The target was the protein translation factor SUI1 homolog from Saliceae.

Target sequence: MSEFDNAIPTAFDPFAEANAEDSGAGTKDYVHVRVQQRNGRKSLTTVQGLKKDYSYNKILKDLKKEFCCNGTVVQDPELGQVIQLQGDQRKNVSSFLVQAGIVKKENIKIHGF

Starting minibinder sequence: SKEEIKETVRRELGALLYLVIARKDKEALELAEMLKNNYYIIQKEYIYDDEMDEFLWDAIVYAQGLIDYVEDLQ

Predicted complex (target, then binder):
């Protein structure tokens, strides 16, 4: 209801600041890193949600070189651009993206645990 | 049919390789991007067919490899 929505304009103060950021962990702009088991010998890591300003092909090339794996960037009709890497590269990709400053650690979600 | 799709993919990747060898770089990059995305869409239609899924993944990787090769020459 309006119980707390209308109070927010006056609460640049500690009331809205702290709680809004904790609740605002759902800013909903997470980068999602998933693994999908294909056949019995192969898995596929996908990266979804990177900012459109980044060159996905450049990131892909760096990832492939760094981790010696096959990969591609595809256009998903629903998800937009998706980086696909062969194998379970969840930890490798997450570390790379954070260290390169492409994604903050708090904005990356690793699925499959 | 699955065999018709496989035959078409093989022919298209052959045409792509020809453009790469001929150094028609812009045409090769445009075709490769189109093909890998088309194969991705087809792959989603065959998600429960492991043979087709693997075949289309290999085709996508092949096209991406040619993109990488052409871009490295520039």
């Amino acid at each position: 209801m309006s119980e707390f929505d209308n109070a927010i304009p006056t609460a640049f103060d500690p009331f809205a600041e702290a709680n809004a950021e904790d609740s605002g962990a759902g800013t909903k702009d997470y980068v999602h890193v998933r693994v999908q088991q294909r056949n019995g010998r192969k898995s596929l890591t996908t990266v979804q949600g990177l900012k459109k300003d980044y060159s996905y092909n450049k990131i892909l090339k760096d990832l492939k070189k760094e981790f010696c794996c096959n990969g591609t960037v595809v256009q998903d009709p629903e998800l937009g651009q998706v980086i696909q890497l062969q194998g379970d590269q969840r930890k490798n990709v997450s570390s790379f993206l954070v260290q390169a400053g492409i994604v903050k650690k708090e904005n990356i979600k690793i699925h499959g645990f | 049919s699955k065999e018709e799709i496989k035959e078409t993919v093989r022919r298209e990747l052959g045409a792509l390789l020809y453009l790469v060898i001929a150094r028609k770089d812009k045409e090769a990059l445009e075709l490769a991007e189109m093909l890998k995305n088309n194969y991705y869409i087809i792959q989603k239609e065959y998600i429960y067919d492991d043979e087709m899924d693997e075949f289309l993944w290999d085709a996508i990787v092949y096209a991406q490899g040619l993109i990488d090769y052409v871009e490295d020459l520039q």

All structures and effects on binding described here were computed, and none was measured.

Round 1 introduced I47E in a binder loop, and predicted affinity was higher. Neither Ile47 nor Glu47 held a persistent contact with the target. The binder shifted its pose, but no interaction of the new carboxylate explained the gain. This design became the incumbent.

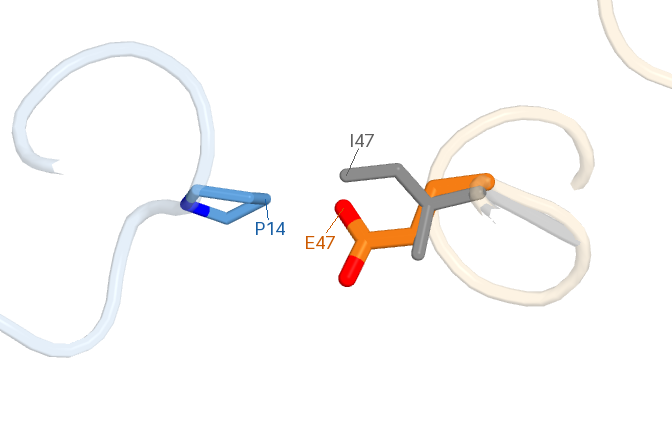
I47E near target Pro14, with the old binder overlaid on the new pose, the old side chain gray, the new one orange and target residues blue. These views use one predicted model apiece and draw its polar contacts as dashes; the text counts only contacts that most of the models share.

In round 2, N37G in helix 2 was computed to be unfavorable. Asn37 had rested against target Gln75 and hydrogen-bonded to its backbone, whereas glycine did neither. Binder Tyr40 and Ile41 also lost touch with target Gln75 and Pro77, respectively, suggesting that the amide helped seat this part of the helix.

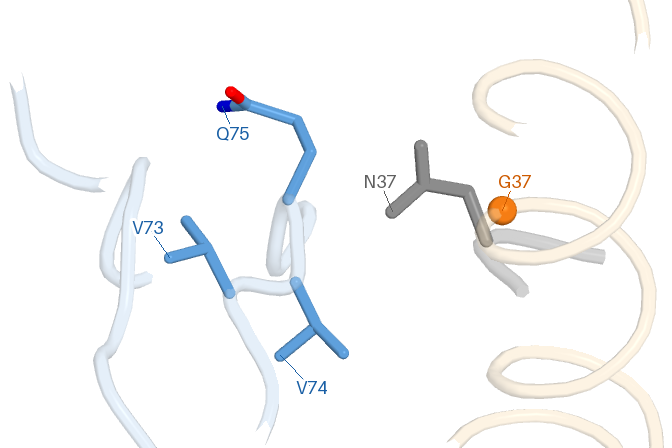
N37G with target Val73, Val74 and Gln75.

The D68N mutant of round 3 was predicted to bind more weakly. Asp68, in helix 3, had formed a salt bridge with target Lys64, but the neutral amide only grazed that lysine and target Asn57. The bridge from binder Glu71 to target Lys61 also disappeared. Because the two side chains are similar in size, charge was the likely difference.

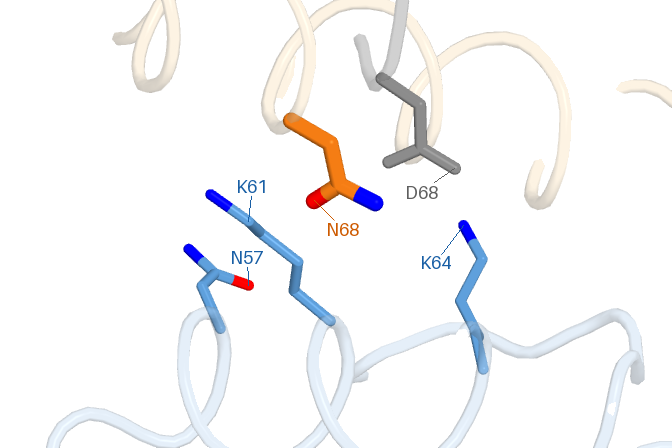
D68N with target Asn57, Lys61 and Lys64.

Round 4 tested E54Y in helix 3, which the calculation disfavored. Glu54 had made marginal contact with target Asn39 and Lys42, and tyrosine made equally marginal contact with target Arg38 and Lys42. These contacts explained little, although an acid may have suited the basic surroundings better.

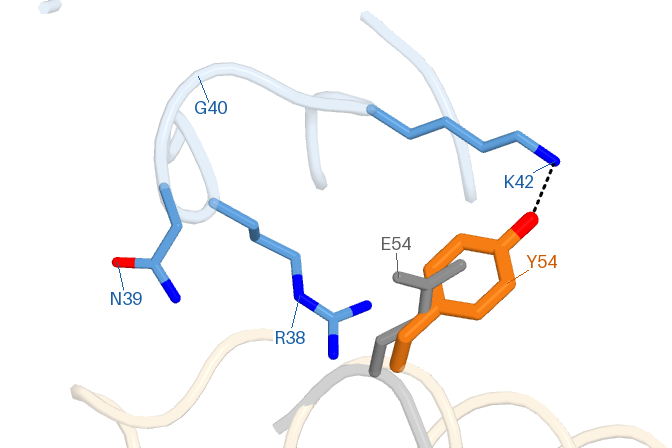
E54Y with target Arg38, Asn39, Gly40 and Lys42.

With Y40M in round 5, predicted affinity was far lower. Tyr40, in helix 2, had lain along target Val74, Gln75 and Asp76 and hydrogen-bonded to Asp76. The mutant could not be placed reliably on the target, plausibly because methionine offered neither a flat ring nor a hydroxyl.

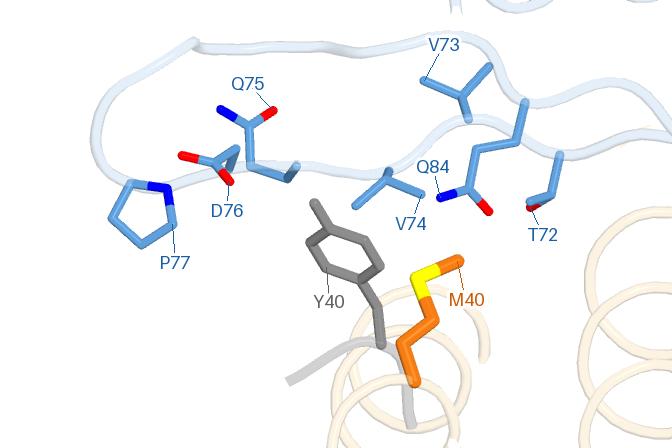
Y40M with target residues Thr72 through Pro77 and Gln84.

Q64P, in round 6, was strongly disfavored by the calculation. Gln64 had nestled against target Thr72 and hydrogen-bonded to it, and its replacement left the binding mode uncertain. Proline has no polar side chain to make that bond and may also have distorted helix 3.

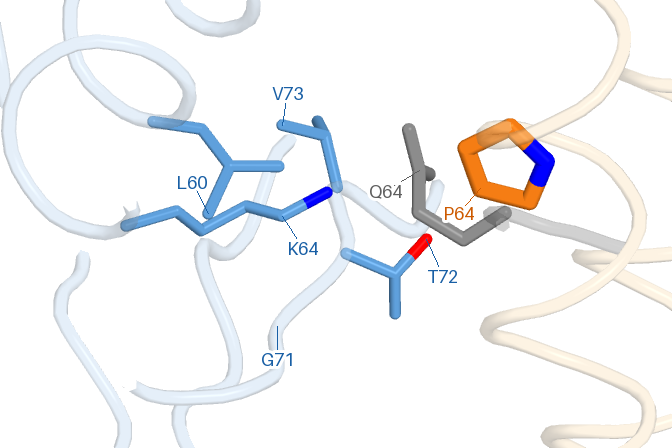
Q64P with target Leu60, Lys64, Gly71, Thr72 and Val73.

Round 7 brought Q43L in helix 2, and the design was predicted to bind much more weakly. Gln43 had only brushed target Arg38, yet the leucine variant yielded no dependable model of the complex. So slight a contact did not account for so large an effect.

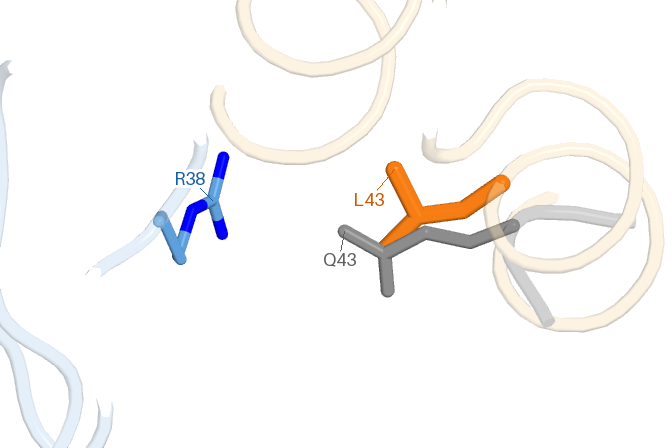
Q43L with target Arg38.

In round 8, Y40E was computed to be highly unfavorable. As with methionine, no reliable pose emerged. Glutamate removed the ring that had covered target Val74 through Asp76 and may have been repelled by Asp76. Both substitutions pointed to a need for tyrosine's aromatic surface, its hydrogen-bond donor, or both.

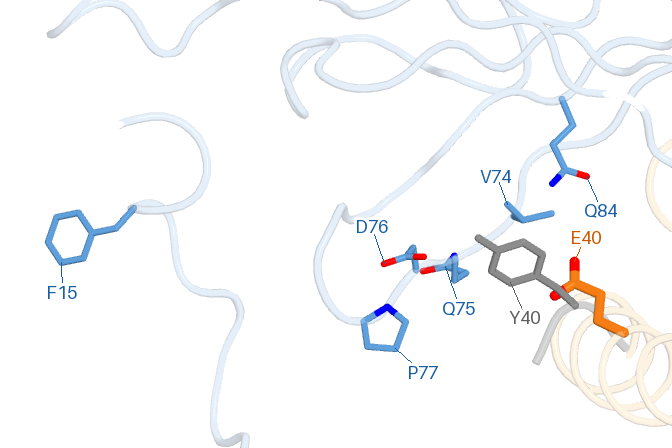
Y40E with target Phe15, Val74, Gln75, Asp76, Pro77 and Gln84.

Predicted affinity was far lower for Q64N in round 9. Asparagine kept the amide but shortened the side chain by a methylene, and the binder's placement became uncertain. An amide alone was evidently insufficient, and its position relative to target Thr72 probably mattered.

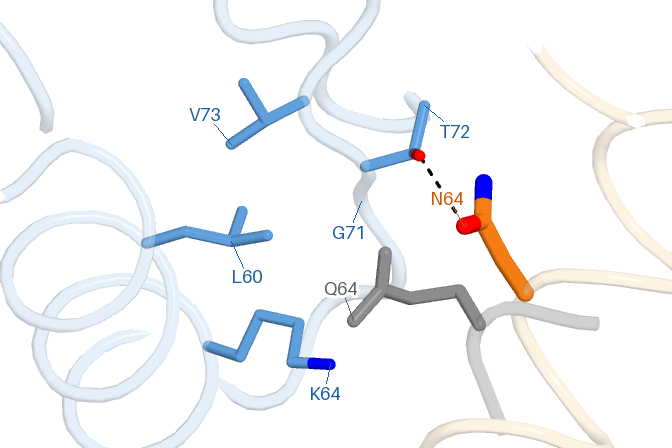
Q64N with target Leu60, Lys64, Gly71, Thr72 and Val73.

The calculation disfavored D50L, the mutation of round 10. Asp50, early in helix 3, had leaned on target Asn39. Leu50 instead met target Arg41 and hydrogen-bonded to it through the binder backbone, while binder Glu71 lost its salt bridge to target Lys61. The new contacts apparently did not compensate for those lost, or for removing an acid beside a basic region.

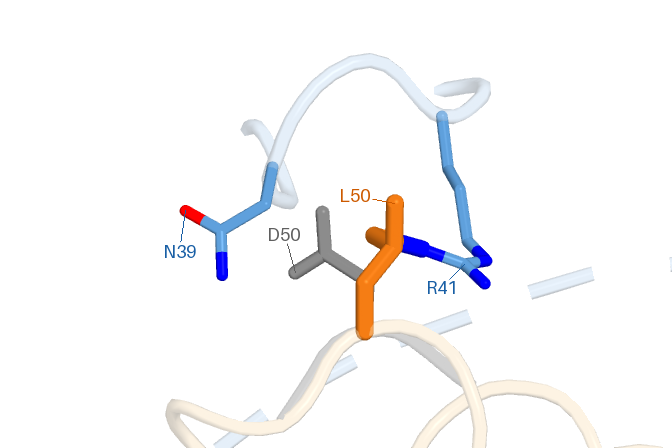
D50L with target Asn39 and Arg41, the old binder overlaid on the new pose.

Round 11 examined Q64T, which was predicted to bind more weakly. Thr64 retained both the hydrogen bond and the close contact with target Thr72, although binder Tyr40 lost contact with target Gln75. Keeping that bond may explain why threonine cost less than proline or asparagine, while glutamine's longer reach seemed to fit best.

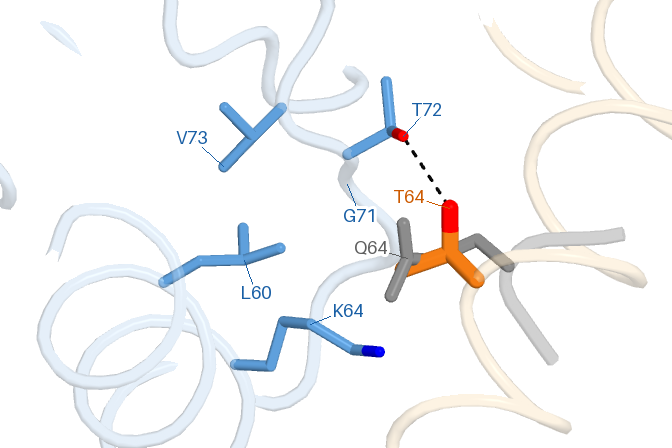
Q64T with target Leu60, Lys64, Gly71, Thr72 and Val73.

E47V, in round 12, left predicted affinity essentially unchanged. Glu47 had no lasting partner, and Val47 only skimmed target Arg38. Since a hydrophobic residue served about as well, the gain in round 1 was unlikely to have come from negative charge. The incumbent kept Glu47.

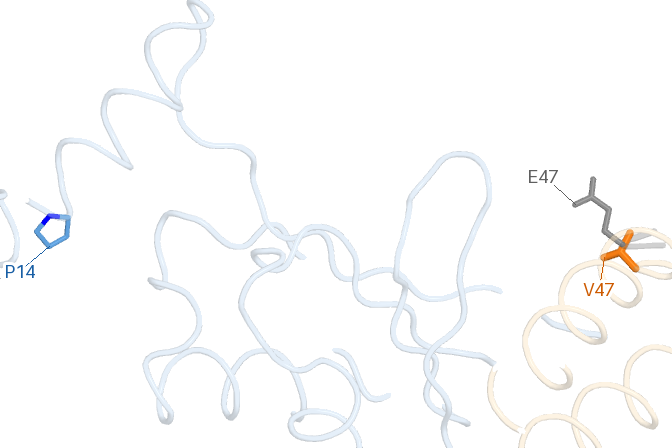
E47V with target Pro14.

In round 13, K36Y in helix 2 was computed to be very unfavorable. Lys36 had hydrogen-bonded to target Thr72 and to the backbone of target Val73. No trustworthy pose was found with tyrosine, whose rigid ring probably could not present a donor to this strand as the slender, flexible lysine had.

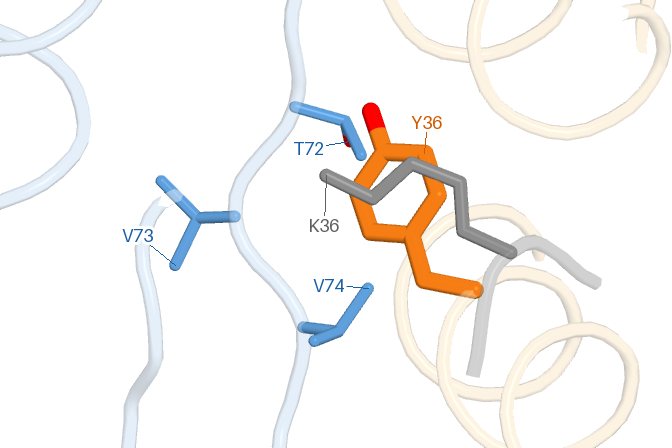
K36Y with target Thr72, Val73 and Val74.

For W57H in round 14, predicted affinity was lower. Trp57, in helix 3, had spanned target Arg38, Leu44, Gln84 and Gln86, whereas histidine reached only Arg38. Binder Ile60 and Val61 also came away from target Thr72 and Asn70, respectively. The smaller ring was probably unable to cover this stretch of sheet.

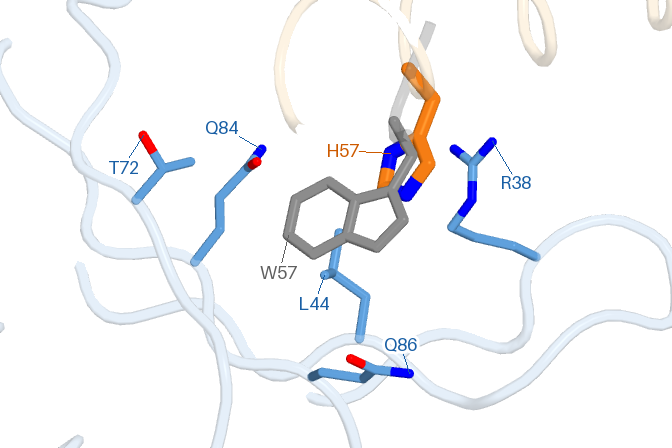
W57H with target Arg38, Leu44, Thr72, Gln84 and Gln86.

Round 15 introduced I67T in helix 3, and the mutant was predicted to bind more tightly. Ile67 had lacked a regular partner. Thr67 lightly touched target Asn57, and binder Gln64 gained a hydrogen bond to that asparagine. The smaller, polar residue may have made room for this bond, although the bond had also appeared with the disfavored N37G and D50L. This design became the incumbent.

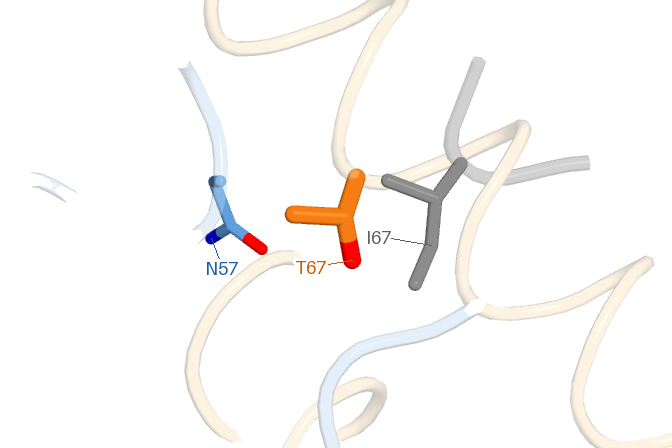
I67T with target Asn57.

I60M, in round 16, was favored by the calculation. Met60, in helix 3, lay against target Thr72 as isoleucine had, and binder Tyr40 gained a contact with target Gln84. The unbranched, flexible side chain may have allowed the neighboring residues to settle more closely. The mutation was retained.

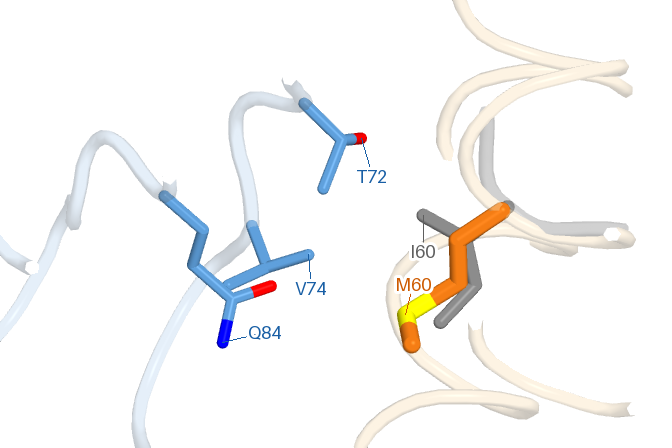
I60M with target Thr72, Val74 and Gln84.

The best design overall carried I47E, I60M and I67T. It was predicted to bind far more tightly than the starting design, and its interface was modelled with confidence.

Final sequence: SKEEIKETVRRELGALLYLVIARKDKEALELAEMLKNNYYIIQKEYEYDDEMDEFLWDAMVYAQGLTDYVEDLQ

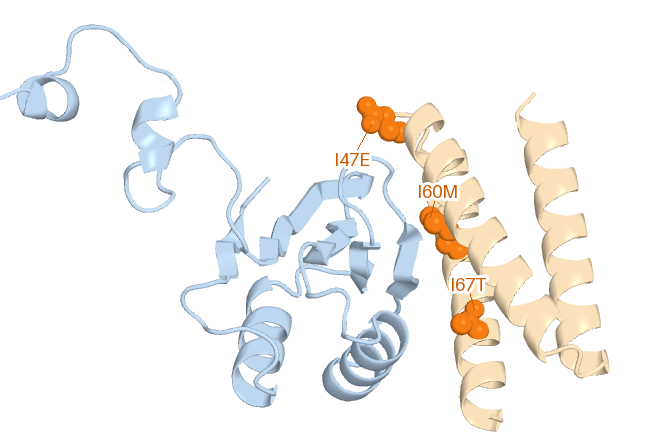
The final complex, with the target pale blue, the binder pale orange and side chains that differ from the start as orange spheres.

The predictions favored a binder that laid helices 2 and 3 across the target's strands, centered on target Thr72 through Asp76. On helix 2, they favored a flexible donor, Lys36, and a small amide, Asn37, to engage the backbone of target Val73 and Gln75, respectively. Binder Tyr40 supplied a ring against target Val74 and Gln84 and a hydrogen bond to target Asp76, which also paired with binder Lys44. On helix 3, the preferred residues were the large aromatic Trp57 over target Arg38, Leu44, Gln84 and Gln86, the pliable Met60 against target Thr72, the long amide of Gln64 reaching target Thr72, Val73 and Asn57, and the small polar Thr67 nearby.

Acids were favored around this core. In the final model, binder Asp53, Glu54, Asp68 and Asp72 formed salt bridges with target Arg38, Lys42, Lys64 and Lys61, respectively, although positions 53 and 72 were never varied. Binder position 47 accepted glutamate or valine about equally. The calculations argued most strongly against replacing binder Tyr40, putting tyrosine at 36 or leucine at 43, and placing proline or asparagine at 64. They also disfavored, less severely, glycine at 37, histidine at 57, threonine at 64 and removal of the acids at 50, 54 and 68.